The target is the Spo0A domain protein (sporulation initiation factor) from Clostridia.

Target sequence: MRCIDKPLYNTICGYIEKDQYETLDIDDIRCISSIEIDTSEFINYLGIRSKLKGYRYIKESIYIELLRDTKYDIKEDSTTIATIANKNNTEKTNIERSIRYAIQDLKKNRDYEELNQILGRDIFSKNDIPTNMEFVFCAAEKIRNSKTRISPYMSKIH

Starting binder: QSLERSRNQSYHDAALYIVVLHANPGNPEYLERLREEFGPIVAAAGIEDPEALDPDEAYRRLEAAQ

Structure prediction before any mutation:
Amino acid sequence: MRCIDKPLYNTICGYIEKDQYETLDIDDIRCISSIEIDTSEFINYLGIRSKLKGYRYIKESIYIELLRDTKYDIKEDSTTIATIANKNNTEKTNIERSIRYAIQDLKKNRDYEELNQILGRDIFSKNDIPTNMEFVFCAAEKIRNSKTRISPYMSKIH
Amino acid sequence: QSLERSRNQSYHDAALYIVVLHANPGNPEYLERLREEFGPIVAAAGIEDPEALDPDEAYRRLEAAQ
């Protein structure tokens, strides 16, 4: 078995079961690659700093949510955070703290009304931030419903 | 489906294609379809034999080409 390299591990490829690679058609490949690009572009535009550990974990959380209920859903009993902790060989609390720090950093460095406008929902307030999963669900929903690279392919992978 | 709409993300498509080639393609007809679709993209990036190139090295080359 080949040892998983961090670059491949950090991509959406790490969240698709190995045996499903044999069934990916051209549209599936384009959809999966589009999820990665759209997620990165959205998170960068929103303003989460890429040097933070939470940057990567937020993107991985969004991958899981965008793949949910598709034929590429990992279909584990585990929560999103538990899945990421397992894939990254770390504890759930480390994942949770890293994501919370990144959301706090975002709130500190950008106007909360602008953040809500970009996300399309009022989840930030003057004195408070959303929970980790509230933020992740909101971001995933925004990406899924926007006119993005993944929109033409989403119906084909269900 | 029109492949022209996805042209601007061709390098990410090519990276995933190379991962798929190495994961156990198993089906010659499937491989031929993938090669027809993505082969020109990887060739334009200077990757002439994607099946022989280590996926991590291929990913690095494609990322650098962007």

All structures and binding effects described here come from computation, not from measurement.

## Variant 1: R33V

Binder residue R33, on the second helix, only grazes the target's I26. In the presence of R33V, predicted binding to the target appears diminished.

The variant cannot be placed reliably on the target, and so faint an original contact does not explain the loss. Valine's branched side chain is a poor fit for helices, which may contribute. R33 stays.

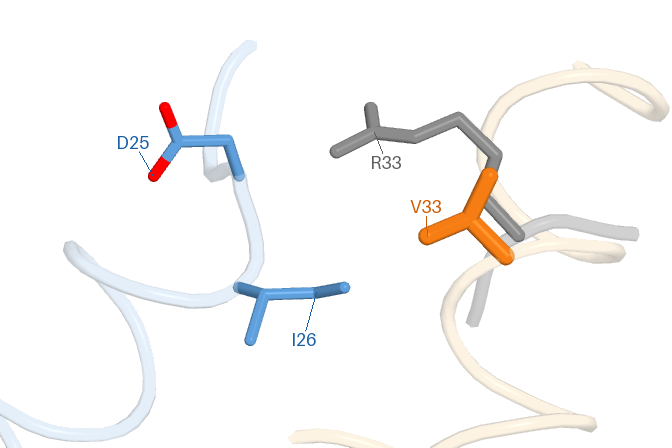
R33V laid onto the earlier design's pose near target D25 and I26, with the old side chain in gray, the new one in orange and target residues in blue. Throughout, dashed lines are the polar contacts of just the one model drawn; the description keeps to bonds found in a majority of the models.

## Variant 2: L3F

L3 sits near the start of the binder's first helix and has no consistent contact with the target. The predicted consequence of L3F is preserved binding.

Phenylalanine finds no steady partner either, so its extra bulk probably has nothing to act on. The change is not kept.

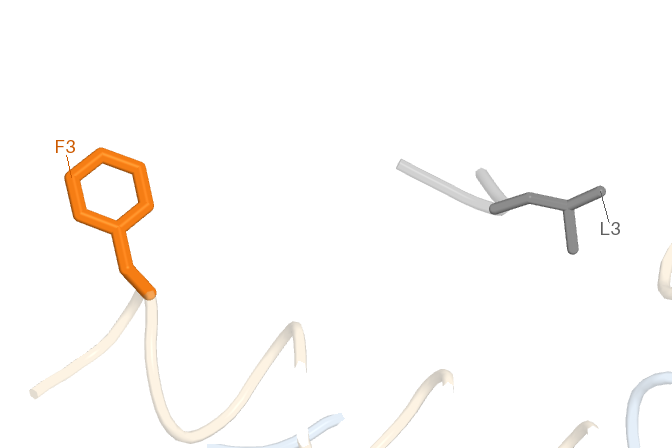
L3F, with the old binder laid onto the new pose and no target residue close enough to draw.

## Variant 3: Y30W

Y30, on the binder's second helix, rests against target E22 and L24 and hydrogen-bonds to the backbone of Y21 and L24. Probably, Y30W leaves the binder holding the target about as tightly in the model.

Tryptophan lies across target E22, T23 and L24 but makes none of those hydrogen bonds. Its broader ring may make up for them. The running best keeps Y30.

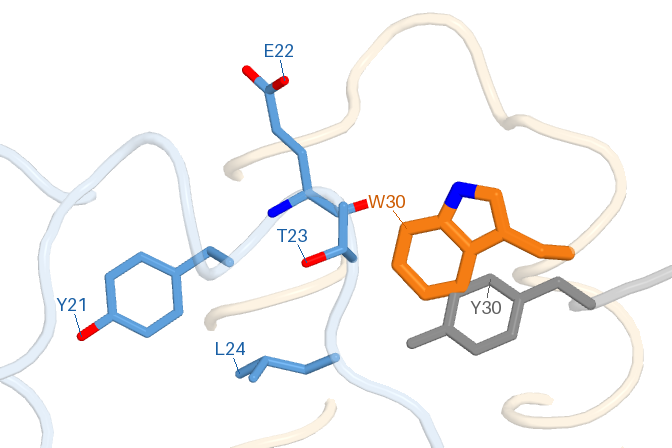
Y30W beside target Y21, E22, T23 and L24.

## Variant 4: Q9K

Q9, on the binder's first helix, hydrogen-bonds to target S34 and leans on S34 and I37. The binder carrying Q9K is predicted to underperform the running best in binding the target.

No dependable pose emerges. Glutamine's neutral amide can both donate and accept hydrogen bonds, and a longer, charged side chain that only donates may suit this spot less well. Q9 stays.

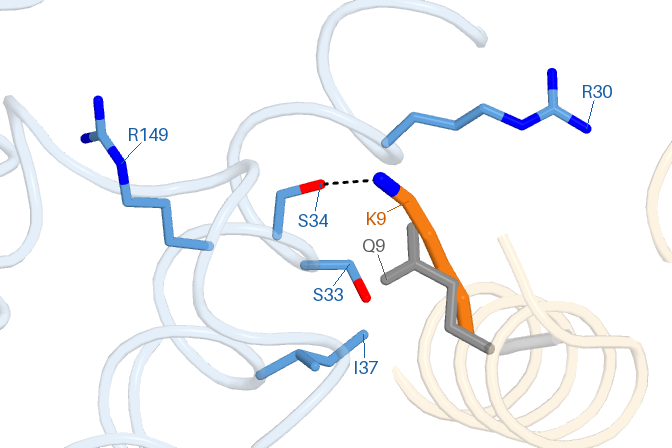
Q9K near target R30, S33, S34, I37 and R149.

## Variant 5: Y30K

This change returns to the binder's Y30, whose ring meets target E22 and L24 while it hydrogen-bonds to the backbone of Y21 and L24. According to the prediction, Y30K makes the binder better at holding the target.

Lysine hydrogen-bonds to the backbone of target E22 and L24. Elsewhere, binder V20 meets target L24, binder L34 meets target D25, and binder H12 gains a backbone hydrogen bond with target S33. A flexible chain tipped with a positive charge suits exposed carbonyls in an acidic stretch, and removing the ring may let the neighbors settle closer. Y30K becomes the running best.

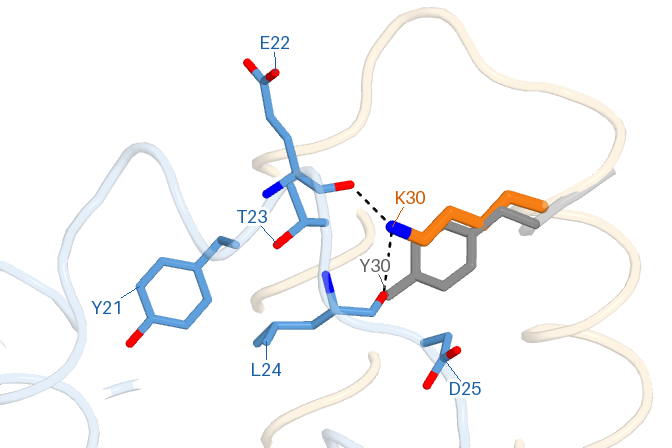
Y30K beside the target stretch from Y21 to D25.

## Variant 6: Y17I

Y17, on the binder's first helix, makes only slight contact with target I29. The computed effect of Y17I on binding is strongly negative.

The variant has no trustworthy placement on the target. The contacts do not account for a drop this large, though the tyrosine might support the binder's own fold. Y17 stays.

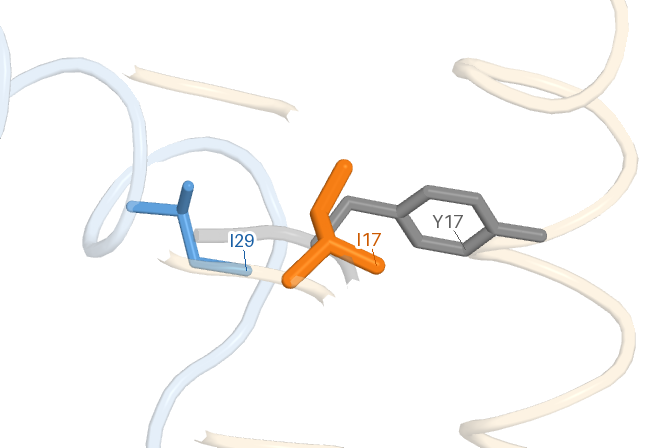
Y17I near target I29.

## Variant 7: K30L

The binder's K30 hydrogen-bonds to the backbone of target E22 and L24. With K30L present, modelled binding appears diminished.

The prediction settles on no reliable pose. Leucine has neither the hydrogen-bonding tip of lysine and tyrosine nor the broad face of tryptophan, so it probably has little to offer this stretch of the target. K30 stays.

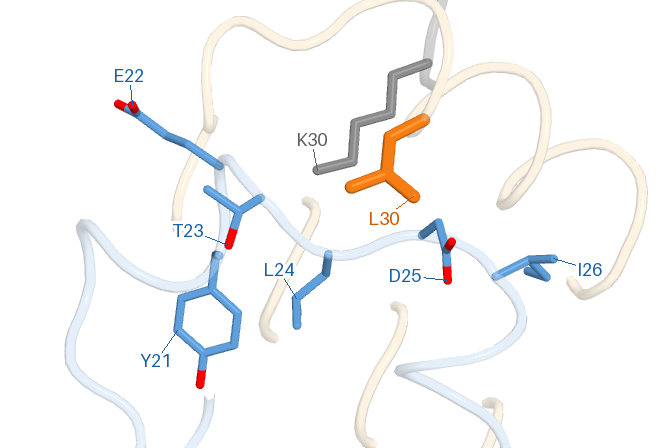
K30L beside the target stretch from Y21 to I26.

## Variant 8: F38N

F38, on the binder's second helix, sits against target I26 and I29. The expected consequence of F38N is greatly weakened binding.

The complex no longer has a well-defined arrangement. A small polar amide is likely a poor substitute for an aromatic ring against these greasy side chains. The change is dropped.

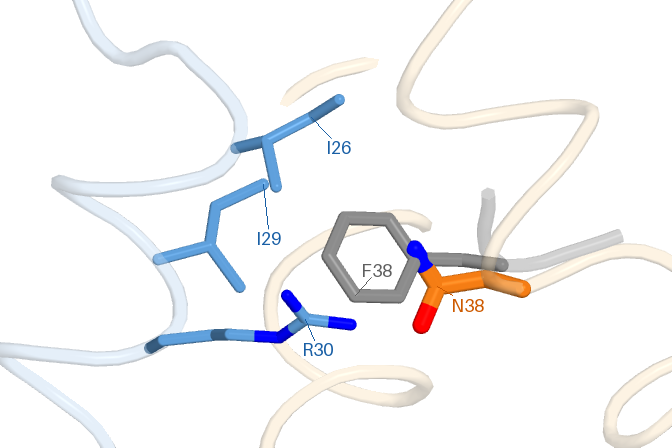
F38N laid onto the earlier design's pose near target I26, I29 and R30.

## Variant 9: F38G

Here the binder's F38, the partner of target I26 and I29, loses its side chain entirely. The model suggests that F38G probably leaves the binder gripping the target less tightly.

Again the pose is uncertain. The loss is smaller than with asparagine, perhaps because glycine puts no polar side chain into a nonpolar patch. Both results point to a need for hydrophobic bulk, and F38 stays.

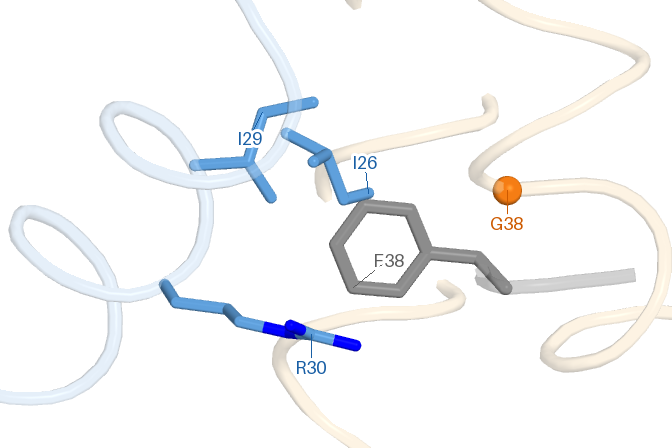
F38G near target I26, I29 and R30.

## Variant 10: R5L

R5, early in the binder's first helix, forms salt bridges with target D38 and E41 and lies against E41. Carrying R5L, the binder roughly matches the running best in predicted binding.

Leucine merely brushes target E41 and R149. Binder H12 and D13 lose their backbone hydrogen bonds with target S33, while binder Q9 gains a hydrogen bond to that serine and binder D56 reaches target K6 and P7. These gains may offset the lost salt bridges. The running best keeps R5.

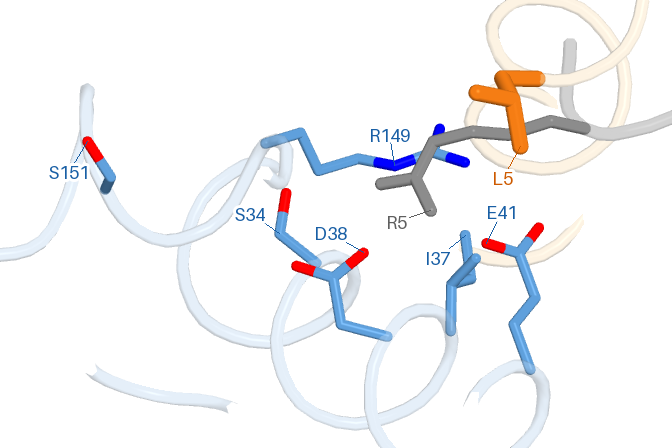
R5L near target S34, I37, D38, E41, R149 and S151.

## Variant 11: A15Y

A15, on the binder's first helix, has no lasting contact with the target. By the prediction, A15Y makes the binder better at holding on.

The tyrosine reaches target C13, and the binder's neighboring L16 now touches C13 too. The ring probably fills space that alanine's methyl group leaves empty. A15Y joins Y30K in the running best.

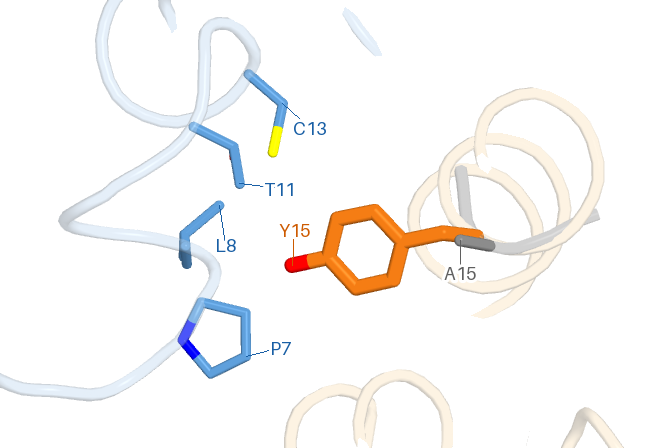
A15Y near target P7, L8, T11 and C13.

## Variant 12: H12K

H12, on the binder's first helix, touches target S33, E36 and I37 and has a backbone hydrogen bond with S33. The predicted effect of H12K on binding is positive.

Lysine retains that hydrogen bond and the I37 contact, and adds a salt bridge with target E36, although binder L16 slips off target C13. Histidine is mostly uncharged at neutral pH, so a full positive charge beside the glutamate is the likely benefit. H12K is carried forward.

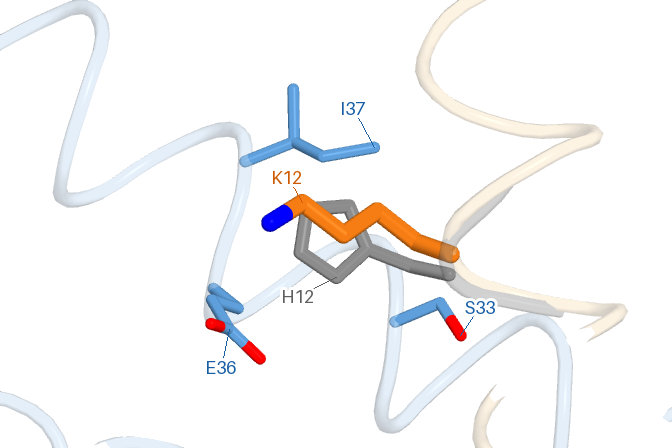
H12K beside target S33, E36 and I37.

## Variant 13: N8R

N8, on the binder's first helix, rests on target I37. In the presence of N8R, predicted binding appears essentially unaffected.

Arginine keeps the I37 contact and forms a salt bridge with target E41. The new pairing may be worth little because water competes for exposed charges and binder R5 already pairs with E41 in the running best. N8 stays.

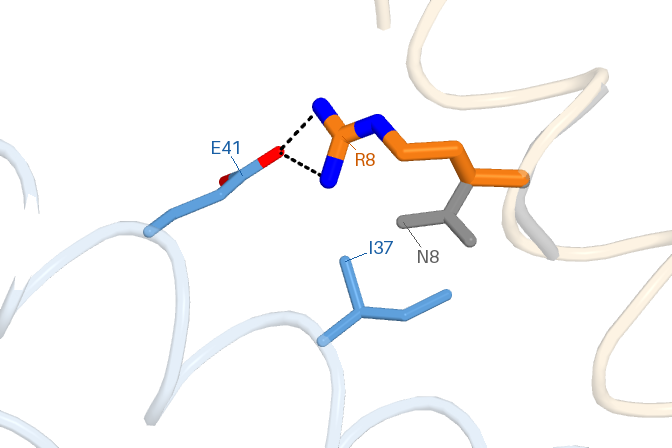
N8R beside target I37 and E41.

## Variant 14: Q9N

In the running best, the binder's Q9 hydrogen-bonds to target S34 and touches I37. The computed consequence of Q9N is sharply weakened binding.

Asparagine hardly reaches target I37, and the binder shifts. Binder L16 picks up target S33, but binder R5 loses its contact with target I37 and its salt bridges with D38 and E41. The amide is the same on a chain one carbon shorter, so together with Q9K this suggests that reach matters as well as chemistry. Q9 stays.

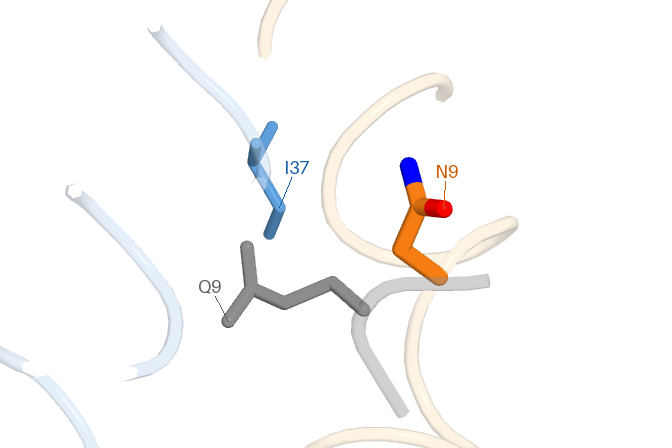
Q9N near target I37, with the old binder laid onto the new pose.

## Variant 15: D13Y

D13, on the binder's first helix, touches target I29 and hydrogen-bonds with S33, including through the backbone. D13Y probably leaves the binder attached far less tightly, according to the model.

Tyrosine lies against target R30, S33 and I37 without those hydrogen bonds, and the pose moves. Binder L16 regains target C13, but binder Q9 loses its bond to target S34, and binder R5 lets go of target I37 and D38. The ring seems too bulky for a site that suits a short polar group. D13 stays.

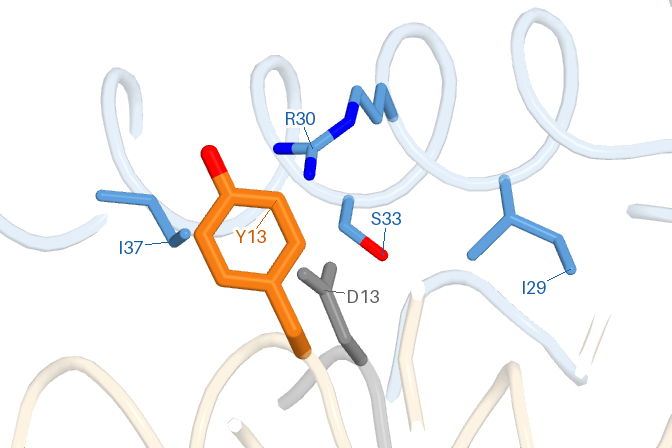
D13Y among target I29, R30, S33 and I37.

## Variant 16: A23R

A23, at the end of the binder's first helix, touches target Y21. The binder carrying A23R is predicted to outperform the running best.

Arginine still lies against target Y21 and now hydrogen-bonds to it, while also forming a salt bridge with target D5 and a hydrogen bond to the backbone of target C13. Binder V19 gains contact with C13, and binder V20 and N24 with Y21, though binder R5 no longer rests against target E41. Arginine's length and branched, charged tip likely let it link partners that alanine cannot reach. A23R is carried forward.

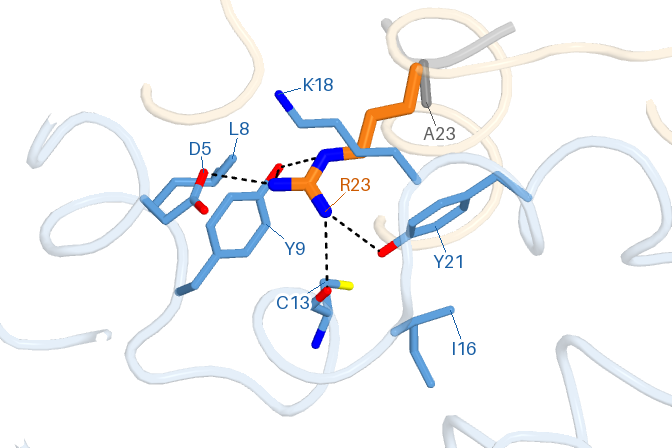
A23R among target residues including D5, C13 and Y21.

## Variant 17: R5Q

The binder's R5 now touches target I37 and forms salt bridges with D38 and E41. According to the prediction, R5Q makes the binder worse at holding the target.

Glutamine only skims target E41, and the salt bridges are gone. Leucine also gave them up, without a clear penalty, but in an earlier design and with new contacts elsewhere. No such compensation appears here, which may explain the difference. R5 stays.

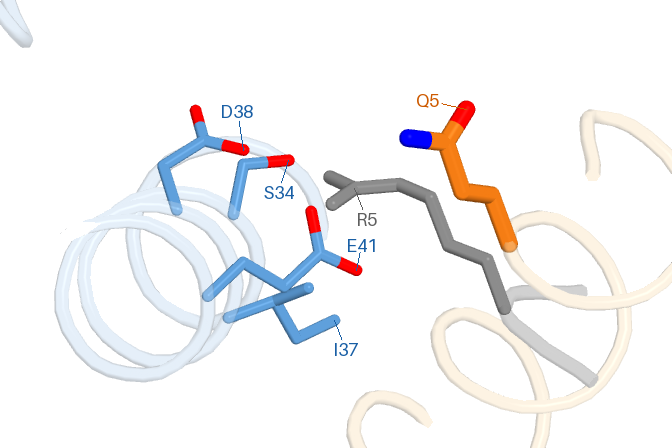
R5Q near target S34, I37, D38 and E41.

## What this target wants

The best design overall carries H12K/A15Y/A23R/Y30K. Its predicted binding is far better than the starting binder's, and its interface is modelled with confidence.

Final binder: QSLERSRNQSYKDAYLYIVVLHRNPGNPEKLERLREEFGPIVAAAGIEDPEALDPDEAYRRLEAAQ

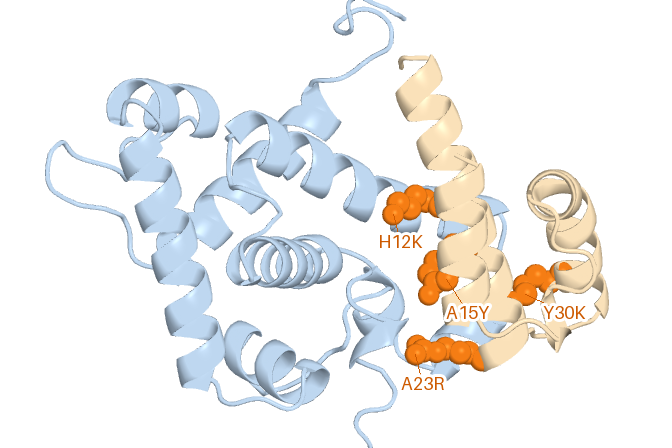
The final complex, with the target in pale blue, the binder in pale orange and the side chains that differ from the start as orange spheres.

The predictions favor a hydrophobic center, with binder L16, L34 and F38 covering the patch formed by target I26, I29 and I32. Of these, only F38 is varied, and it appears to need its nonpolar bulk. Nearby, an aromatic ring at binder position 15 reaches target T11 and C13, while binder V19 and V20 lie against target Y21.

Around that center, they favor long, positive side chains with suitable partners: binder K12 for target E36, binder R23 for target D5, Y21 and the C13 backbone, and binder K30 for the backbone of target Y21, E22 and L24. Arginine is also worth keeping at binder position 5, facing target D38 and E41, and at position 33, which pairs with target D25 in the final model. Added charge does not always help, as N8R and Q9K show.

Binder positions 9 and 13 seem to need polar groups of a particular size. In the final model, Q9 touches target I37 and hydrogen-bonds to the backbone of target R30, while D13 pairs with that arginine and hydrogen-bonds to target S33.

The predictions disfavor shortening Q9 or making it a lysine, putting a large ring at 13, leucine at 30, or a small residue at 38. They also advise caution with binder Y17 and R33, whose slight early contacts understate the predicted cost of replacing them.